The starting design is a 66-residue helical minibinder, and the modelling cannot place it with confidence on its target, a DUF2384 domain-containing protein from Alphaproteobacteria. All structures and binding effects here come from computation rather than experiment.

Target: MATALPDRAADQGRVLSEAIARVAGCWKLTNEQLGAILGLSPATASRLRSGGFRLDRSSKAFELGQYLVRLFRSLDALMGSDDLASISWLRTANLDLDGRPIDLIRTVRGLNDVADYVDDHRAQI

Starting binder: MDRRDRLFRLIFAFIYYSKIIGIVPDRYDEIQEKIVRVLNFDDPSDEEYEELVELLEDFIDEAEEQ

The predicted pose of the binder on its target:
């Protein structure tokens, strides 16, 4: 009962932070890569993955994390949940995107562009 | 794929539809609370796990119908 007092912003931050940690594991992201994607230092990314840091619902990193989860979901569906296929796709230069997706998602514009691209290719199935 | 991997893939879709698309299920707060409990506070029984999966799958199926 005492632990049932709702803090919806904190719950959302916890859920998203755990989801991001799972994505980083599945895609074999380094702390530097994860940090660059979220706008966090590698040290903070390490703490996020270990449960020692929780994203604040109002932060830019929270918003970027939502889009990272969106990208994971779309790519995972496209690749039939084959993590190695997803990893390879991220690290292969893509002529339509003009770069490697793993590099492009380090910027807000690139993350949105890559996520939109994958969603568009899911729709063609 | 183990139970936790399957659950996270459902959570990913939940985050997408509820936060990015903006389709909020009637039972949003209940689903969110159950996710937090499974992830961090309690080890779920088989029944608790399957209940959460069913809730997530039902929501996602409805959301994917548009």
């Amino acid at each position: 009962m005492a632990t049932a007092l709702p803090d919806r912003a904190a719950d959302q931050g916890r859920v998203l932070s755990e989801a991001i940690a799972r994505v980083a594991g599945c895609w074999k992201l380094t702390n530097e890569q994860l940090g660059a994607i979220l706008g966090l230092s590698p040290a903070t990314a390490s703490r996020l993955r270990s449960g020692g840091f929780r994203l604040d619902r109002s932060s830019k990193a929270f918003e970027l994390g939502q889009y990272l989860v969106r990208l994971f979901r779309s790519l995972d569906a496209l690749m039939g949940s084959d993590d190695l296929a997803s990893i390879s796709w991220l690290r292969t230069a893509n002529l339509d995107l003009d770069g490697r997706p793993i590099d492009l998602i380090r910027t807000v514009r690139g993350l949105n562009d890559v996520a939109d691209y994958v969603d568009d290719h899911r729709a063609q199935i | 794929m183990d139970r936790r991997d399957r659950l996270f893939r459902l959570i990913f879709a939940f985050i997408y539809y509820s936060k990015i698309i903006g389709i909020v299920p009637d039972r949003y707060d209940e689903i969110q609370e159950k996710i937090v409990r499974v992830l961090n506070f309690d080890d779920p029984s088989d029944e608790e796990y399957e209940e959460l999966v069913e809730l997530l799958e039902d929501f996602i199926d409805e959301a994917e119908e548009q």

Each step makes one change to the template, meaning the best binder so far.

The first change is I20D, in the binder's first helix, and the modelled interaction gets weaker. Neither version has a reliable pose, so contacts cannot explain why a carboxylate does worse than the hydrophobic isoleucine. Ile20 stays.

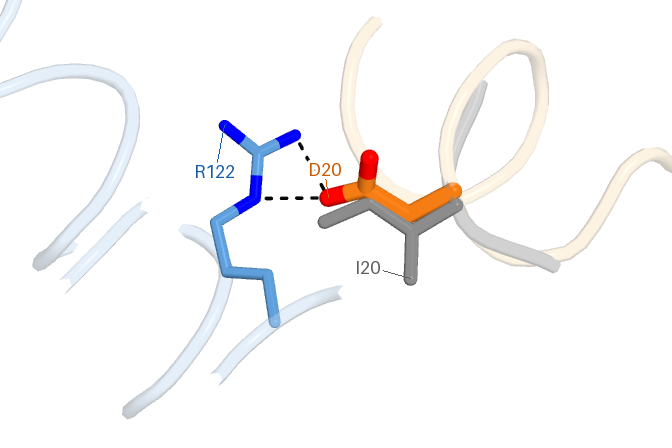
I20D near target Arg122, with the old binder laid onto the new pose; close-ups show the old side chain in gray, the new one in orange and target residues in blue. Only one of the repeated predictions is pictured each time, with dashes for its possible hydrogen bonds; the discussion ignores those that don't recur across predictions.

R9E, a charge reversal in the same helix, also weakens the modelled interaction. The binder's placement is uncertain before and after, so no particular contact can be blamed. The template keeps Arg9.

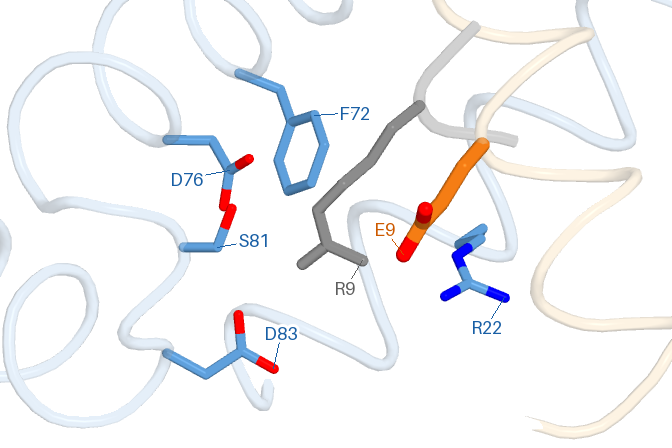
R9E with target Arg22, Phe72, Asp76, Ser81 and Asp83.

With N40S, in the second helix, the modelled interaction gets stronger. The binder now has a defined pose, in which Ser40 hydrogen-bonds to target Arg14. A small hydroxyl may fit beside that arginine better than an amide, though there is no dependable asparagine pose for comparison. N40S goes into the template.

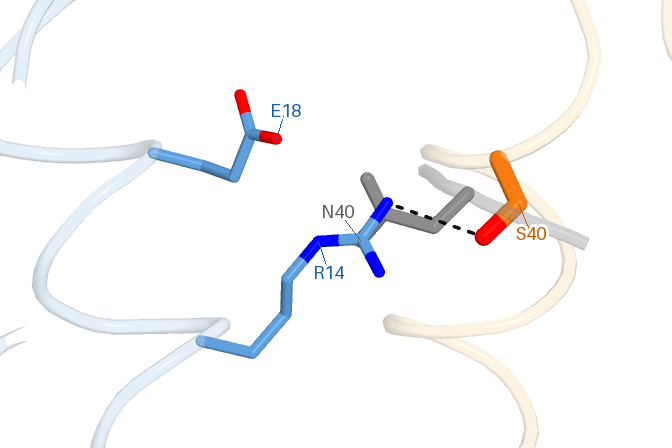
N40S beside target Arg14 and Glu18.

Next door, L39K makes the modelled interaction much weaker and is dropped. Binder Leu39 rests against target Glu18, so lysine might look like a natural salt-bridge partner, yet the pose becomes unreliable. Glutamate also has a hydrocarbon stretch, and leucine's fit against it may matter more than charge pairing.

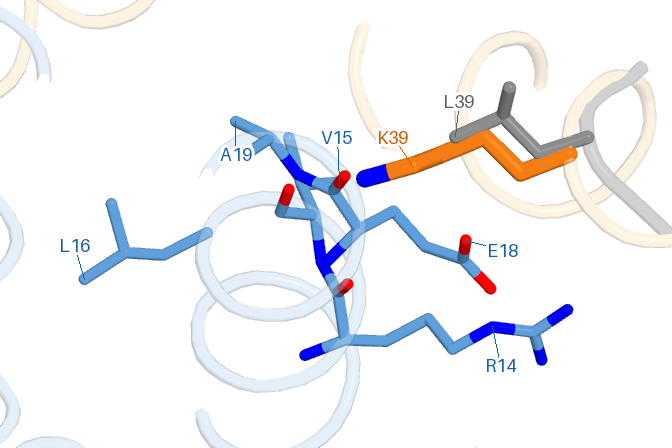
L39K laid onto the earlier pose, with target Arg14, Val15, Leu16, Glu18 and Ala19.

E64P, near the end of the third helix, weakens the modelled interaction sharply. Binder Glu64 only grazes target Arg73, which hardly explains why the proline version has no settled placement. Proline lacks the backbone NH needed for helical hydrogen bonding, so it may disturb the binder itself. Glu64 is kept.

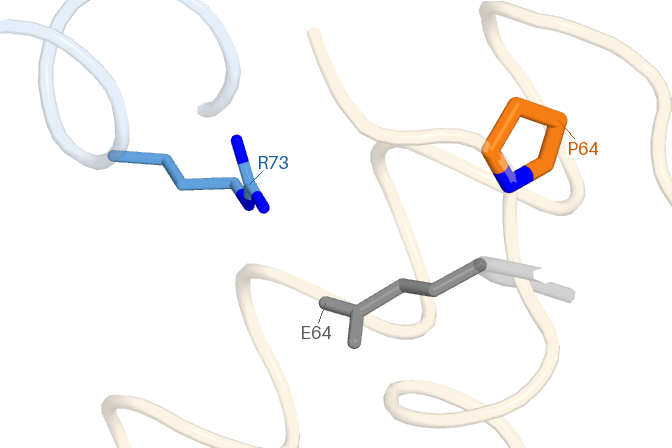
E64P and target Arg73.

L39Y leaves the modelled interaction far weaker too. The packing of binder Leu39 on target Glu18 again gives way to an uncertain pose. With both a charged chain and a bulky ring doing badly, the position seems to depend on leucine's shape as well as its hydrophobicity. Leucine remains.

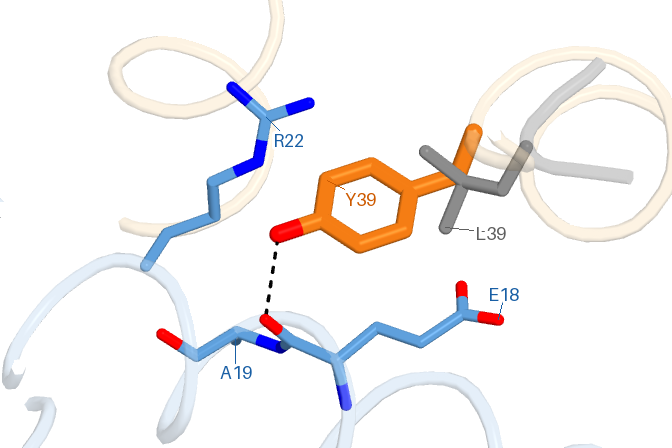
L39Y with target Glu18, Ala19 and Arg22.

K19I, in the first helix, makes the modelled interaction much stronger. Binder Lys19 hydrogen-bonds to target Gln12, but also holds a positive charge near target Arg57. Isoleucine instead packs against target Phe62 and Gln66, so the gain plausibly comes from exchanging repulsion for nonpolar contact.

Other contacts shift as well. Binder Ala13 and Ile20 stop packing against target Arg73 and Arg70, respectively, and binder Ser40 loses its bond to target Arg14. Like charges also draw close, with binder Arg4 near target Arg22 and binder Glu33 near target Asp11. The gain comes despite these apparent costs, and K19I joins N40S in the template.

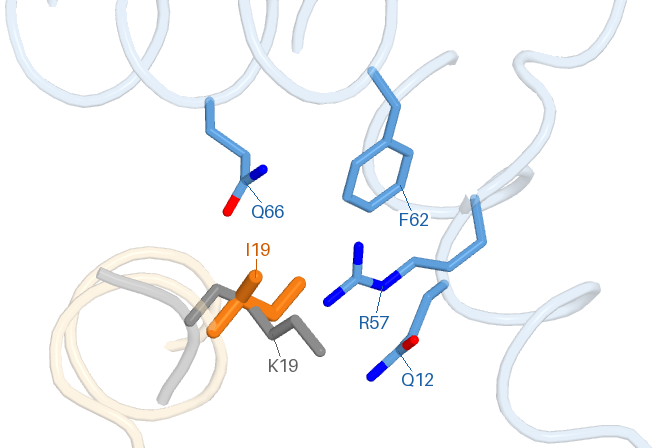
K19I among target Gln12, Arg57, Phe62 and Gln66.

After L39M, the modelled interaction is much weaker. Methionine keeps leucine's contact with target Glu18 and adds target Val15. Elsewhere, binder Arg9 picks up target Asp76, while binder Phe8 comes off target Ala19. These contacts do not account for so large a drop, but it fits a preference for compact, branched leucine, which stays.

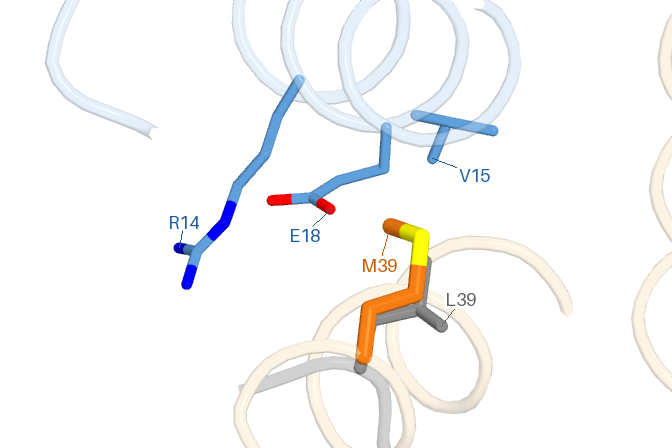
L39M with target Arg14, Val15 and Glu18.

Q32L, in the second helix, strengthens the modelled interaction. Binder Gln32 hydrogen-bonds to the backbone of target Arg8 and lies against target Asp11 and Gln12. Leucine gives up the bond and packs against all three, while binder Phe8 loses its contact with target Ala19. The carbon portions of these polar target residues apparently make a good seat for a nonpolar side chain. Q32L is carried forward.

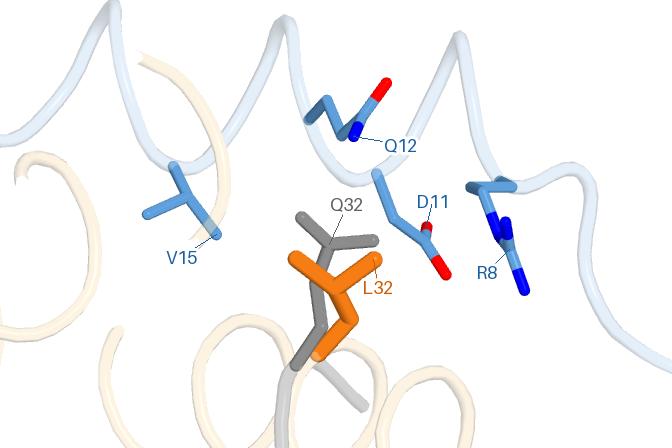
Q32L with target Arg8, Asp11, Gln12 and Val15.

One position along, E33R leaves the modelled interaction essentially unchanged. Binder Glu33 sits against target Pro6, whereas arginine forms a salt bridge with target Asp11. Pairing charges means partly stripping them of water, which may be why the bridge brings no clear benefit. The template retains Glu33.

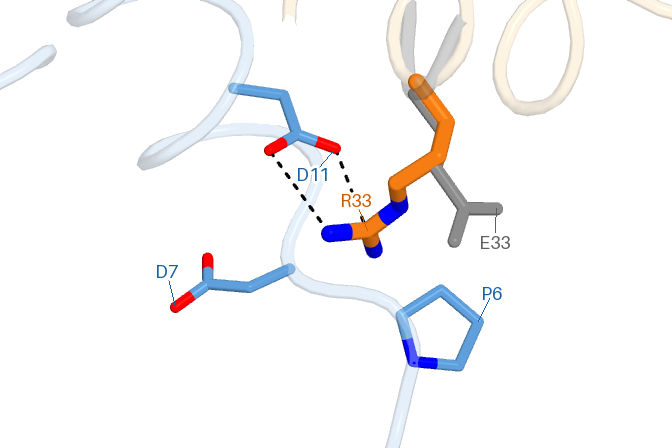
E33R near target Pro6, Asp7 and Asp11.

The modelled interaction gets weaker with A13G, in the first helix. Alanine and glycine both just brush target Arg73, and binder Ser40 even regains its hydrogen bond to target Arg14. The cost may lie in glycine's flexibility, which tends to destabilize helices. Ala13 stays.

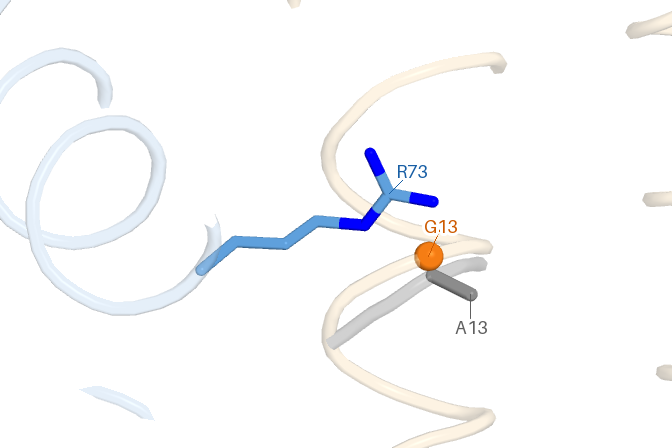
A13G beside target Arg73.

I20V also gives a weaker modelled interaction and is not kept. Both side chains touch target Gln66. The variant even adds a hydrogen bond from the backbone of binder Ile19 to that glutamine, and a contact between binder Leu32 and target Val15. Since aspartate also does worse here, isoleucine's larger nonpolar surface is a reasonable guess at what matters.

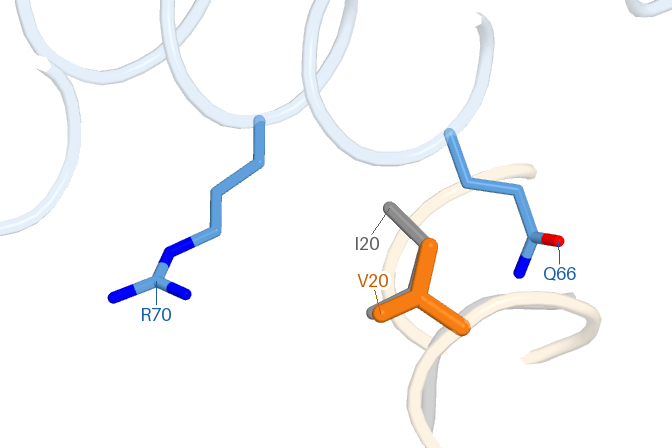
I20V with target Gln66 and Arg70.

D26E, in the loop between the first two helices, makes no real difference to the modelled interaction. Neither acid keeps steady contact with the target, so an extra methylene probably has little to act on. Asp26 remains.

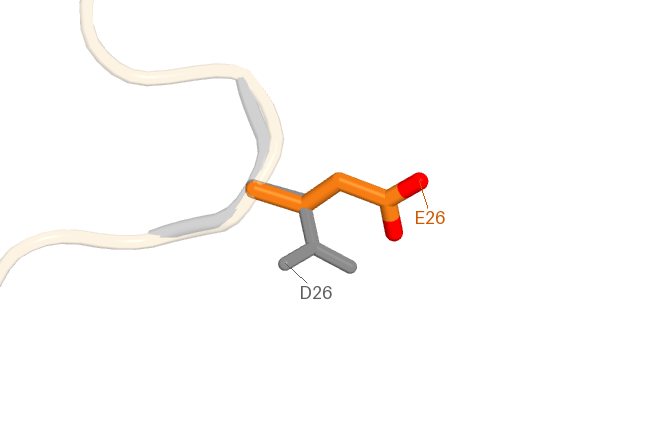
D26E, with no target residue close enough to draw.

Y28R, in the second helix, greatly weakens the modelled interaction. Binder Tyr28 both leans on target Arg8 and hydrogen-bonds to target Gln12, while the arginine version cannot be placed reliably. Losing the ring and hydroxyl while bringing a positive charge toward Arg8 is a likely cause. The change is discarded.

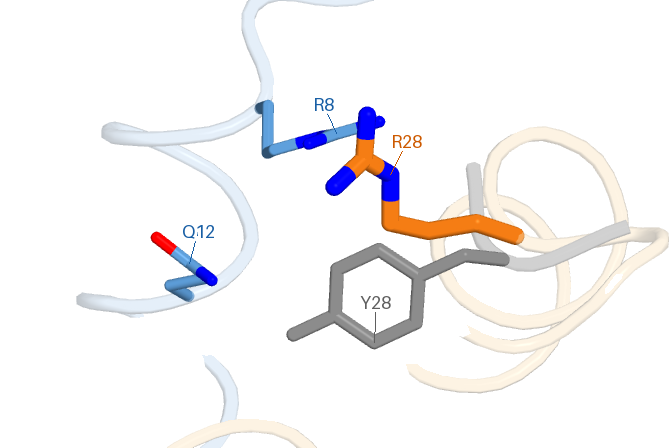
Y28R laid onto the earlier pose, with target Arg8 and Gln12.

With V24Y, in the loop, the modelled interaction holds about level. Valine has only glancing contact with target Arg8, and tyrosine just skims target Gln12 and Arg57, although binder Leu32 gains contact with target Val15. The position seems too peripheral for the added bulk to help, and Val24 is retained.

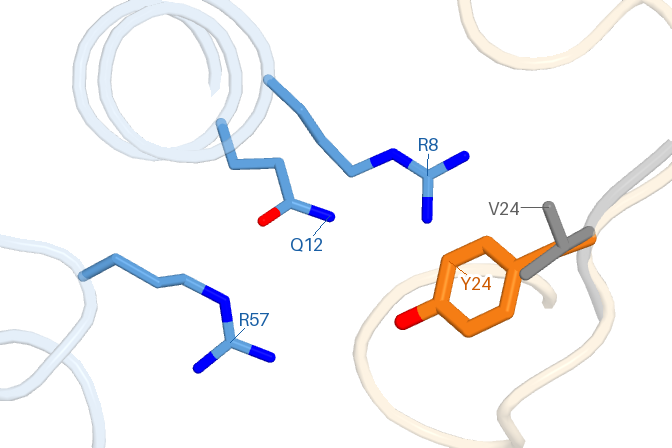
V24Y near target Arg8, Gln12 and Arg57.

Y28F weakens the modelled interaction. The ring still meets target Arg8 and now packs against target Gln12, and binder Leu32 reaches target Val15, but the hydrogen bond to Gln12 is gone. The loss is smaller than with arginine, which suggests that the ring does part of the work and the hydroxyl adds to it. Tyr28 stays.

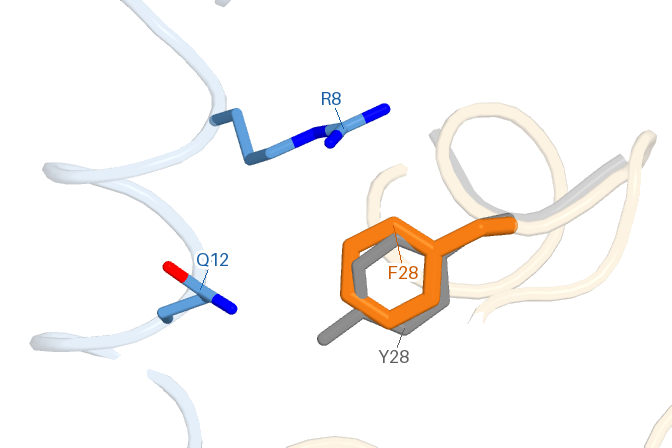
Y28F with target Arg8 and Gln12.

The best design overall carries N40S, K19I and Q32L. Its modelled interaction is much stronger than that of the starting binder, and its interface is predicted with confidence.

Final binder: MDRRDRLFRLIFAFIYYSIIIGIVPDRYDEILEKIVRVLSFDDPSDEEYEELVELLEDFIDEAEEQ

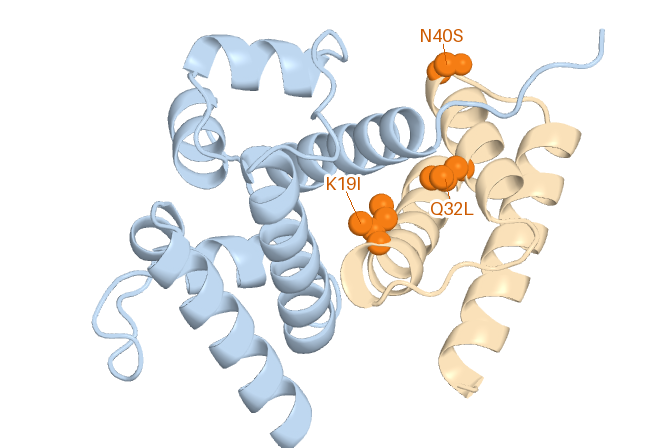
The final complex, with the target in pale blue, the binder in pale orange and the side chains changed by K19I, Q32L and N40S as orange spheres.

On this target, the predictions favor two binder helices laying nonpolar side chains across a mostly helical surface rich in arginine. On the first helix, Phe12 contacts target Ala19, Arg22, Val23, Val69, Phe72 and Arg73, while Ile15 covers target Val15, Leu16 and Val69. Binder Phe8 and Tyr16 lie against target Arg22 and Arg73, respectively. Binder Asp5 forms a salt bridge with target Arg22, and binder Arg9 hydrogen-bonds to target Ser81. Of these positions only Arg9 is tested, so the other roles rest on the structure alone, as do those of Ile35 and Val36 on the second helix.

The steps point to isoleucine at binder positions 19 and 20, by target Phe62 and Gln66, and to tyrosine at 28 for both its ring and its hydroxyl. Leucine is favored at 32 and especially at 39, where even methionine is costly. Serine is preferred over asparagine at 40, although its hydrogen bond does not persist. The predictions disfavor positive charge facing target Arg57 or Arg8, and glycine or proline at the helical positions tried. The loop changes and the extra salt bridge bring no clear predicted gain, so the priority is close nonpolar packing, even against polar target residues.